The target is the uncharacterized protein MG141.1 from Mycoplasma genitalium.

Target sequence: MQLITRLCLLTRKHFVKRELLRLVKLDNQLEIDLNQNLKGRGYYLSVFGLKLDKKHLKAVVEKHLKVSCNDAKLTAMITALQQLAQDEKK

Starting minibinder sequence: QSFAERLRREIERLLRERRVSERTVLAYFSIQAINDSDRGVEFTEEAFRRARSPLEVVVLIAEGFEEAGIEERFARRAREILERLSQ

A model of the two together, with the target as the first chain:
Amino acid sequence: MQLITRLCLLTRKHFVKRELLRLVKLDNQLEIDLNQNLKGRGYYLSVFGLKLDKKHLKAVVEKHLKVSCNDAKLTAMITALQQLAQDEKK
Amino acid sequence: QSFAERLRREIERLLRERRVSERTVLAYFSIQAINDSDRGVEFTEEAFRRARSPLEVVVLIAEGFEEAGIEERFARRAREILERLSQ
């Protein structure tokens, strides 16, 4: 199987695509694309990027995804994404 | 039985059947709540502060909507999410 890589939005490093969380923006709302098959511009986030400081993550997400939301909503979205990246074992 | 308790039971069933992970459950329901309304953002932020597990986050969010009497929209979306995750 050929390894397909994508650039992580948060770290600007390349990772194997299946190891990344894919997000799409649909109707100005953030959608999680678990099967990586939704139509639209995809944004890829690595677990390593999601462990970075929230202040920097908010700035990167706001700049690139341009979702229509206030600061509180953006903070909650980043927190939810960070929870998704955590190890399920503990 | 309350909406939050029914939601907890359905999610626990999916987890036992290994149809989903706790991370997937957390992501779908918290993002849905955040996209729902400013109240959904508030419930989600509170849940992140108080919860000890991903499942508890979702339950606390559902309790917030239910206590405020505005759970109808979230409950409809929750049923859609559960149906999607069951396939």

All structures and binding outcomes described here were predicted by computation, and none was measured in an experiment.

The first variant changed binder glutamine 1 to methionine and glutamate 22 to proline. Gln1 sat in the loop at the start of the chain and Glu22 at the beginning of helix 2, and neither had a steady contact with the target. Predicted binding with the two substitutions improved, and this variant became the current lead. Met1 and Pro22 made no steady contacts either, although the neighboring binder Arg23 now lay against target Gln83. Removing a negative charge from this end of the helix may have suited the nearby acidic stretch of the target, but neither substitution could be credited alone.

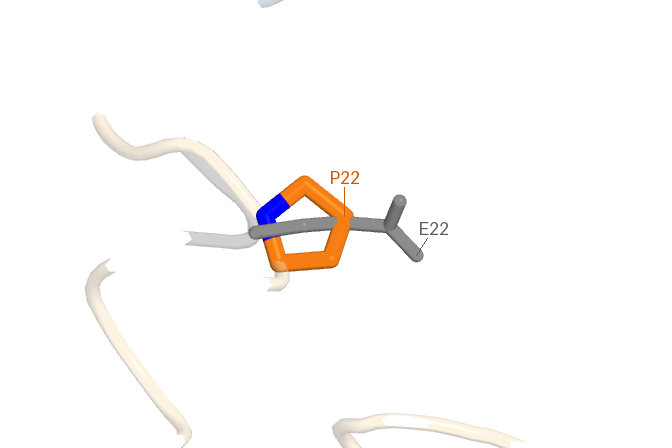
Glutamate 22 to proline, with the old side chain in gray and the new one in orange; target residues, blue in the close-ups, are too distant to appear here. Only one of the repeated predictions is pictured each time, with dashes for its possible hydrogen bonds; the description keeps to bonds found in a majority of the models.

In helix 3, binder phenylalanine 48 was changed to valine. Its ring had rested on target Thr79 and Ala80. Compared with the current lead, the substitution was predicted to reduce affinity sharply, and it was not kept. Val48 had no lasting contact with the target, the binder shifted, and its Arg23 lost hold of target Gln83 and Gln86. New contacts, such as binder Tyr28 against target Leu84, did not compensate. Valine is hydrophobic but much shorter than phenylalanine, so it probably could not span the gap to the target helix.

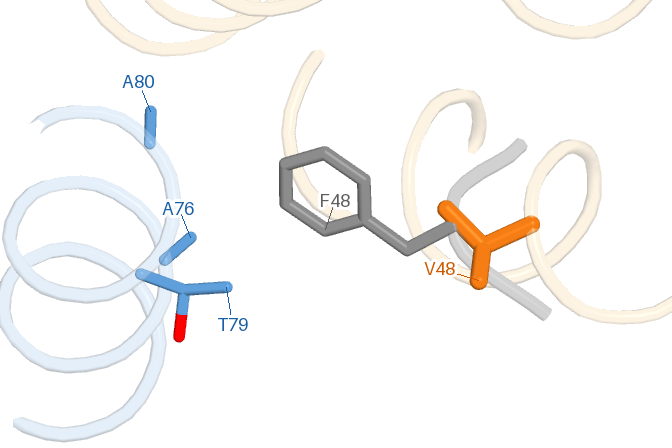
Phenylalanine 48 to valine, with target Ala76, Thr79 and Ala80.

Another variant changed serine 21 to valine in the loop before the binder's helix 2, where the serine had touched target Lys90. The substitution weakened the modelled interaction, and Ser21 stayed. Val21 lay against target Asp87, which also gained a salt bridge to binder Arg23. However, Arg23 lost its hydrogen bond to target Gln83, binder Tyr28 lost one to the backbone of target Ile32, and binder Ile31 left target Ala80. A serine just before a helix often caps it by hydrogen bonding to the exposed backbone. Valine cannot do this, which may have unsettled helix 2.

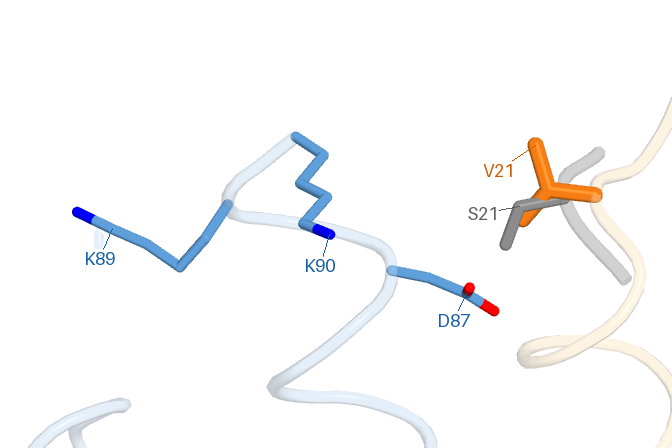
Serine 21 to valine, with target Asp87, Lys89 and Lys90.

The binder was next altered from threonine 24 to serine, at a helix 2 position that had leaned on target Leu34. Its predicted grip stayed about as it was, and the current lead was retained. Ser24 only grazed target Leu84 and Glu88, and binder Tyr28 lost its hydrogen bond to the backbone of target Ile32. Meanwhile, binder Leu85 met target Leu34 and binder Arg84 formed a hydrogen bond to target Asn37. Serine keeps threonine's hydroxyl but lacks its methyl group, and the gains elsewhere may have offset that small loss.

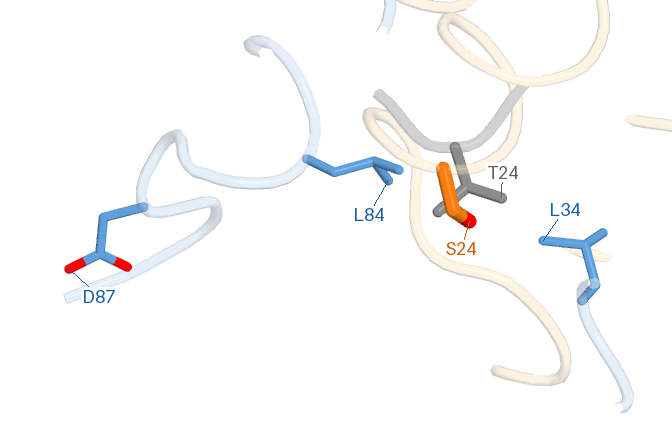
Threonine 24 to serine, with target Leu34, Leu84 and Asp87.

In helix 4, binder valine 57 was changed to alanine. The valine had made no consistent contact with the target. The substitution made for a better binder in the prediction, and Ala57 joined Met1 and Pro22 in the current lead. Alanine did not engage the target either, so the contacts did not explain the gain. A smaller side chain might have let the binder's own helices settle differently, but that remained conjecture.

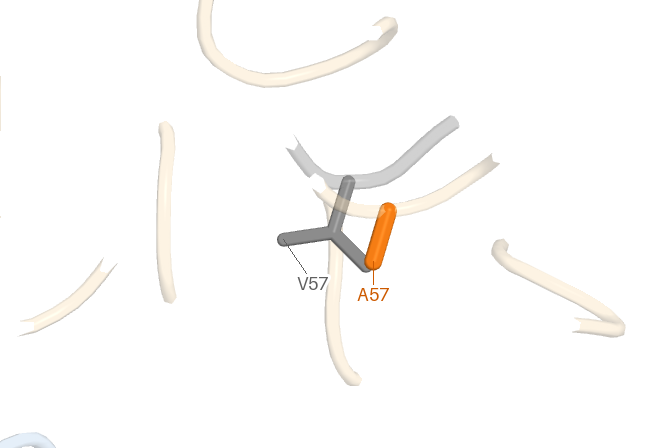
Valine 57 to alanine, with no target residue near enough to be drawn.

Back in helix 2, binder arginine 23 was changed to tyrosine. The arginine had hydrogen bonded to target Gln83 and stretched along both Gln83 and Gln86. Computed binding with tyrosine worsened greatly, and the variant was dropped. Tyr23 touched target Gln86 and Glu88 but no longer held Gln83. Further along the helix, binder Thr24 parted from target Leu84, and binder Tyr28 lost its packing with target Ile32 and its hydrogen bond to the backbone of target Leu34. A rigid ring probably could not place a hydrogen bond donor where the long, flexible arginine had.

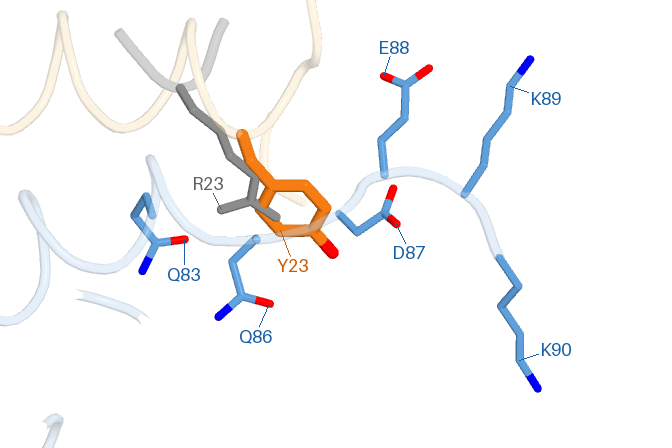
Arginine 23 to tyrosine, with target Gln83 and Gln86 through Lys90.

A paired variant changed binder leucine 26 to glutamine and serine 53 to asparagine. Leu26, in helix 2, had nestled against target Gln83, while Ser53 lay in a loop with no regular target partner. Relative to the current lead, the pair was predicted to lower affinity substantially, and neither substitution was adopted. Gln26 only brushed target Gln83, and Asn53 remained out of contact. The binder moved, and its Arg23 came away from target Gln83 and Gln86. Losing leucine's nonpolar surface seemed the likelier cause, although the two substitutions were not tested separately.

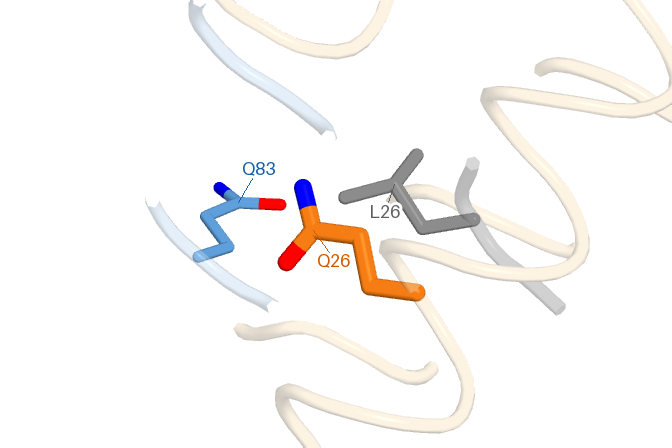
Leucine 26 to glutamine, with target Gln83.

Binder arginine 23 to tryptophan was then combined with glutamate 45 to methionine. Arg23 had engaged target Gln83 and Gln86, whereas Glu45, in helix 3, had only skimmed target Ala72 and Ala76. Together they severely weakened the predicted interaction, and the current lead stood. Trp23 still covered both glutamines but made no hydrogen bond to Gln83, and Met45 settled on target Ala76. The binder changed position, with the same losses at its Thr24 and Tyr28 as in the Tyr23 variant. That resemblance suggested that a bulky aromatic residue fitted poorly at position 23, without clearing Met45 of a role.

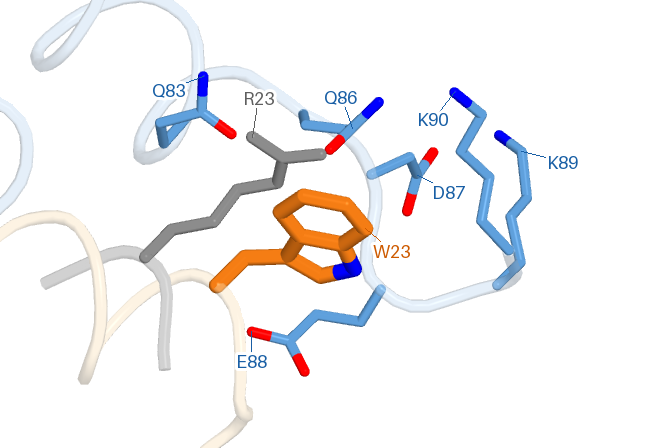
Arginine 23 to tryptophan, with target Gln83 and Gln86 through Lys90.

The binder was also altered by serine 30 to alanine together with phenylalanine 48 to arginine. Ser30, in helix 2, had lightly touched target Ala80, and Phe48 had covered target Thr79 and Ala80. The modelled grip was loosened considerably, and both substitutions were discarded. Ala30 had no stable contact, and Arg48 scarcely met target Thr79. As the binder shifted, its Arg23 traded target Gln83 and Gln86 for a salt bridge with Asp87 and came close to the like charge of target Lys90. A charged group was probably a poor replacement for the phenyl ring, though this variant alone could not apportion the loss.

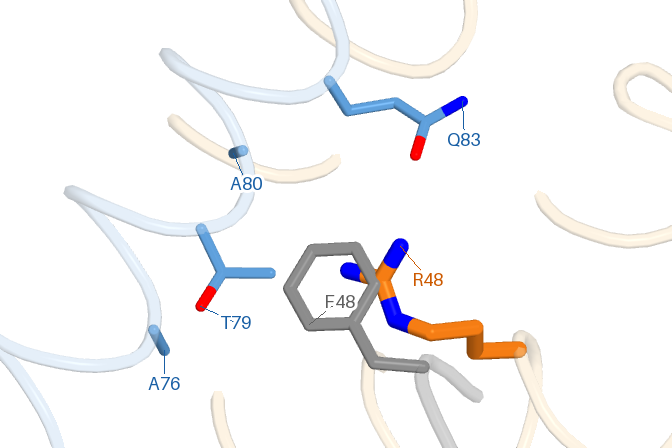
Phenylalanine 48 to arginine, with target Ala76, Thr79, Ala80 and Gln83.

Another pairing changed binder phenylalanine 48 to tyrosine and alanine 51 to glutamine. Phe48 had sat on target Thr79 and Ala80, while the loop residue Ala51 had no steady partner. The pair was predicted to make for a much worse binder and was not carried forward. Tyr48 kept target Thr79 but lost Ala80, and Gln51 found no lasting contact. The binder was displaced, and its Arg23 and Leu26 stopped packing against target Gln83. The site may have had no room for even an added hydroxyl, although an effect of Gln51 could not be excluded.

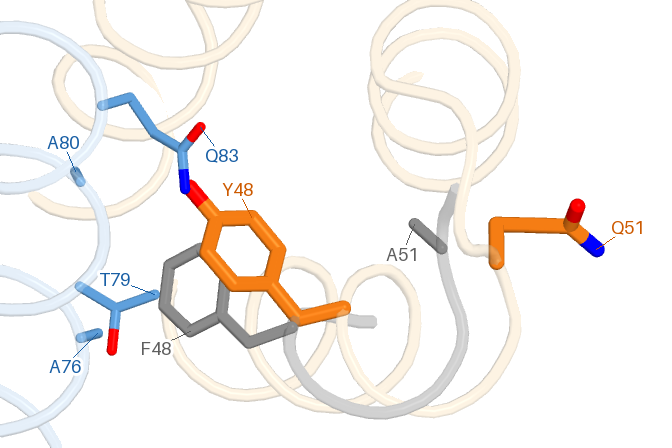
Phenylalanine 48 to tyrosine and alanine 51 to glutamine, with target Ala76, Thr79, Ala80 and Gln83.

Changing binder arginine 23 to glutamate reversed the charge of the side chain lying along target Gln83 and Gln86. Predicted binding worsened, and Arg23 was kept. Glu23 still touched target Gln83, but without the hydrogen bond, and it sat near the negative charge of target Asp87. New hydrogen bonds from the backbone of binder Arg18 and Val20 to target Lys89 did not make up the difference. Repulsion probably contributed, but the feature shared by tyrosine, tryptophan and glutamate here was the missing hydrogen bond to Gln83.

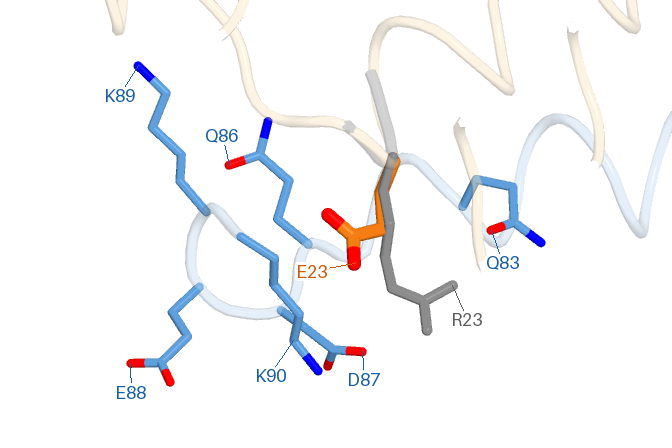
Arginine 23 to glutamate, with target Gln83 and Gln86 through Lys90.

One position earlier, binder proline 22 was changed to lysine. The proline had made no sustained contact with the target. Compared with the current lead, the substitution was predicted to roughly preserve affinity, so Pro22 remained. Lys22 reached target Glu88, binder Arg23 formed a salt bridge with the same glutamate, and binder Arg84 met target Leu38. Charge pairs near a chain end are often exposed to water and worth little, which may be why they brought no net gain. The result also suggested that position 22 did not specifically need proline.

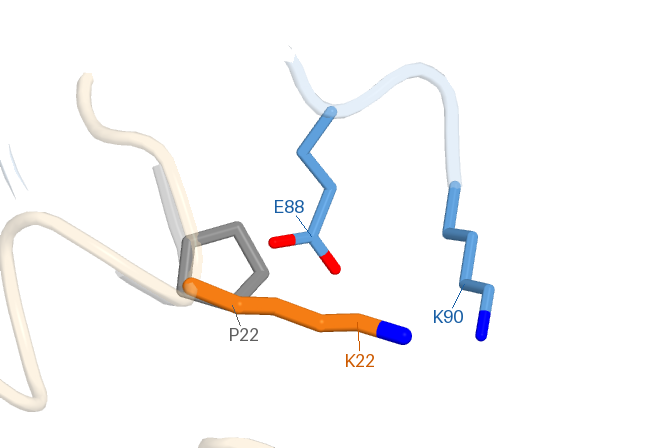
Proline 22 to lysine, with target Glu88 and Lys90.

Binder phenylalanine 48 to arginine was then tried alone, again replacing the ring that lay on target Thr79 and Ala80. It weakened the computed interaction and was set aside. Arg48 made only glancing contact with target Thr79, and binder Ile31 lost target Ile32. Binder Arg19 came up against the similarly charged target Lys90. This supported the inference that the patch preferred a large nonpolar side chain. The loss was smaller than when serine 30 to alanine was included, so that substitution probably added to the earlier damage.

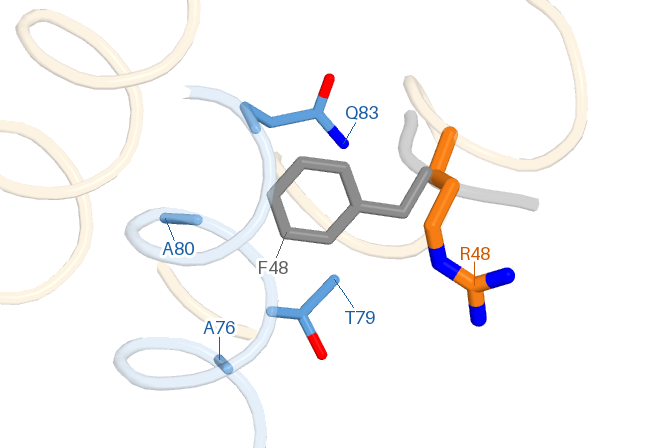
Phenylalanine 48 to arginine as a single substitution, with target Ala76, Thr79, Ala80 and Gln83.

In helix 2, the binder was altered from alanine 27 to arginine. The alanine's methyl group had been tucked against target Leu84. The predicted grip was greatly loosened, and Ala27 stayed in the current lead. The variant could not be placed reliably on the target, so no contacts could be assigned to Arg27. The two helices probably approached too closely here to admit a long, charged side chain.

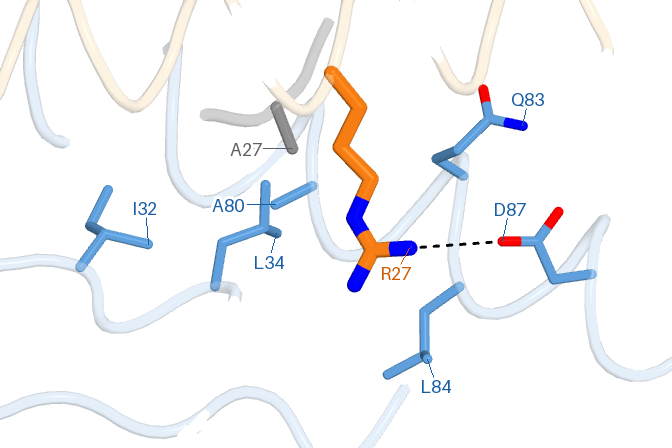
Alanine 27 to arginine, with target Ile32, Leu34, Ala80, Gln83, Leu84 and Asp87.

In helix 5, binder arginine 84 was changed to isoleucine. The arginine had made only faint contact with target Glu31, Ile32, Asn35 and Leu38. The substitution was predicted to make for a slightly better binder, and this variant became the current lead. Ile84 merely brushed target Asn35, but binder Arg77 gained a salt bridge with target Glu31. The benefit may therefore have been indirect, with the removal of one loosely placed arginine allowing another to pair with the glutamate.

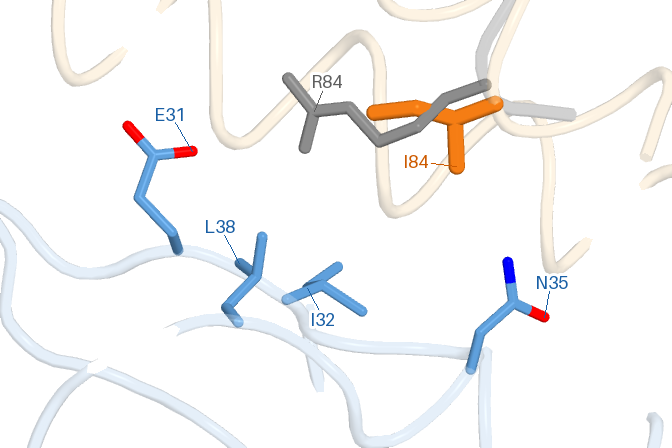
Arginine 84 to isoleucine, with target Glu31, Ile32, Asn35 and Leu38.

That variant was the best overall and was predicted to bind far better than the starting design, with a confidently modelled interface. It carried glutamine 1 to methionine, glutamate 22 to proline, valine 57 to alanine and arginine 84 to isoleucine.

Final minibinder sequence: MSFAERLRREIERLLRERRVSPRTVLAYFSIQAINDSDRGVEFTEEAFRRARSPLEAVVLIAEGFEEAGIEERFARRAREILEILSQ

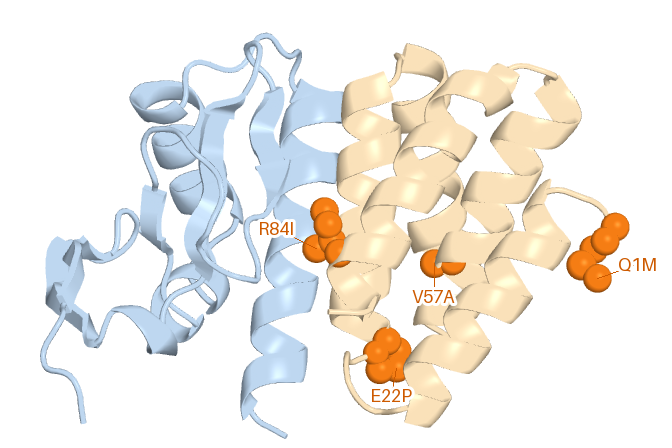
The whole final complex, with the target in pale blue, the binder in pale orange and the side chains that differ from the start as orange spheres.

Against this target, the predictions favored a binder whose helix 2 carried most of the interface. They preferred arginine at 23 to hydrogen bond with target Gln83 and Gln86, a nonpolar leucine at 26 beside target Gln83, and a small alanine at 27 against target Leu84, supported from helix 3 by phenylalanine at 48 on target Thr79 and Ala80. Binder Tyr28 and Asn35 hydrogen bonded to the target backbone between Leu30 and Leu34, binder Ile31, Ile34 and Val41 supplied nonpolar packing, and binder Arg77 paired with target Glu31, though none of these was varied. The predictions argued against aromatic or acidic residues at 23, a long charged residue at 27, a short or charged one at 48, and valine in place of Ser21. Paired variants also cast doubt on glutamine at 26, alanine at 30 and tyrosine at 48. The predicted gains came from keeping the central side chains and changing positions that had little or no contact with the target.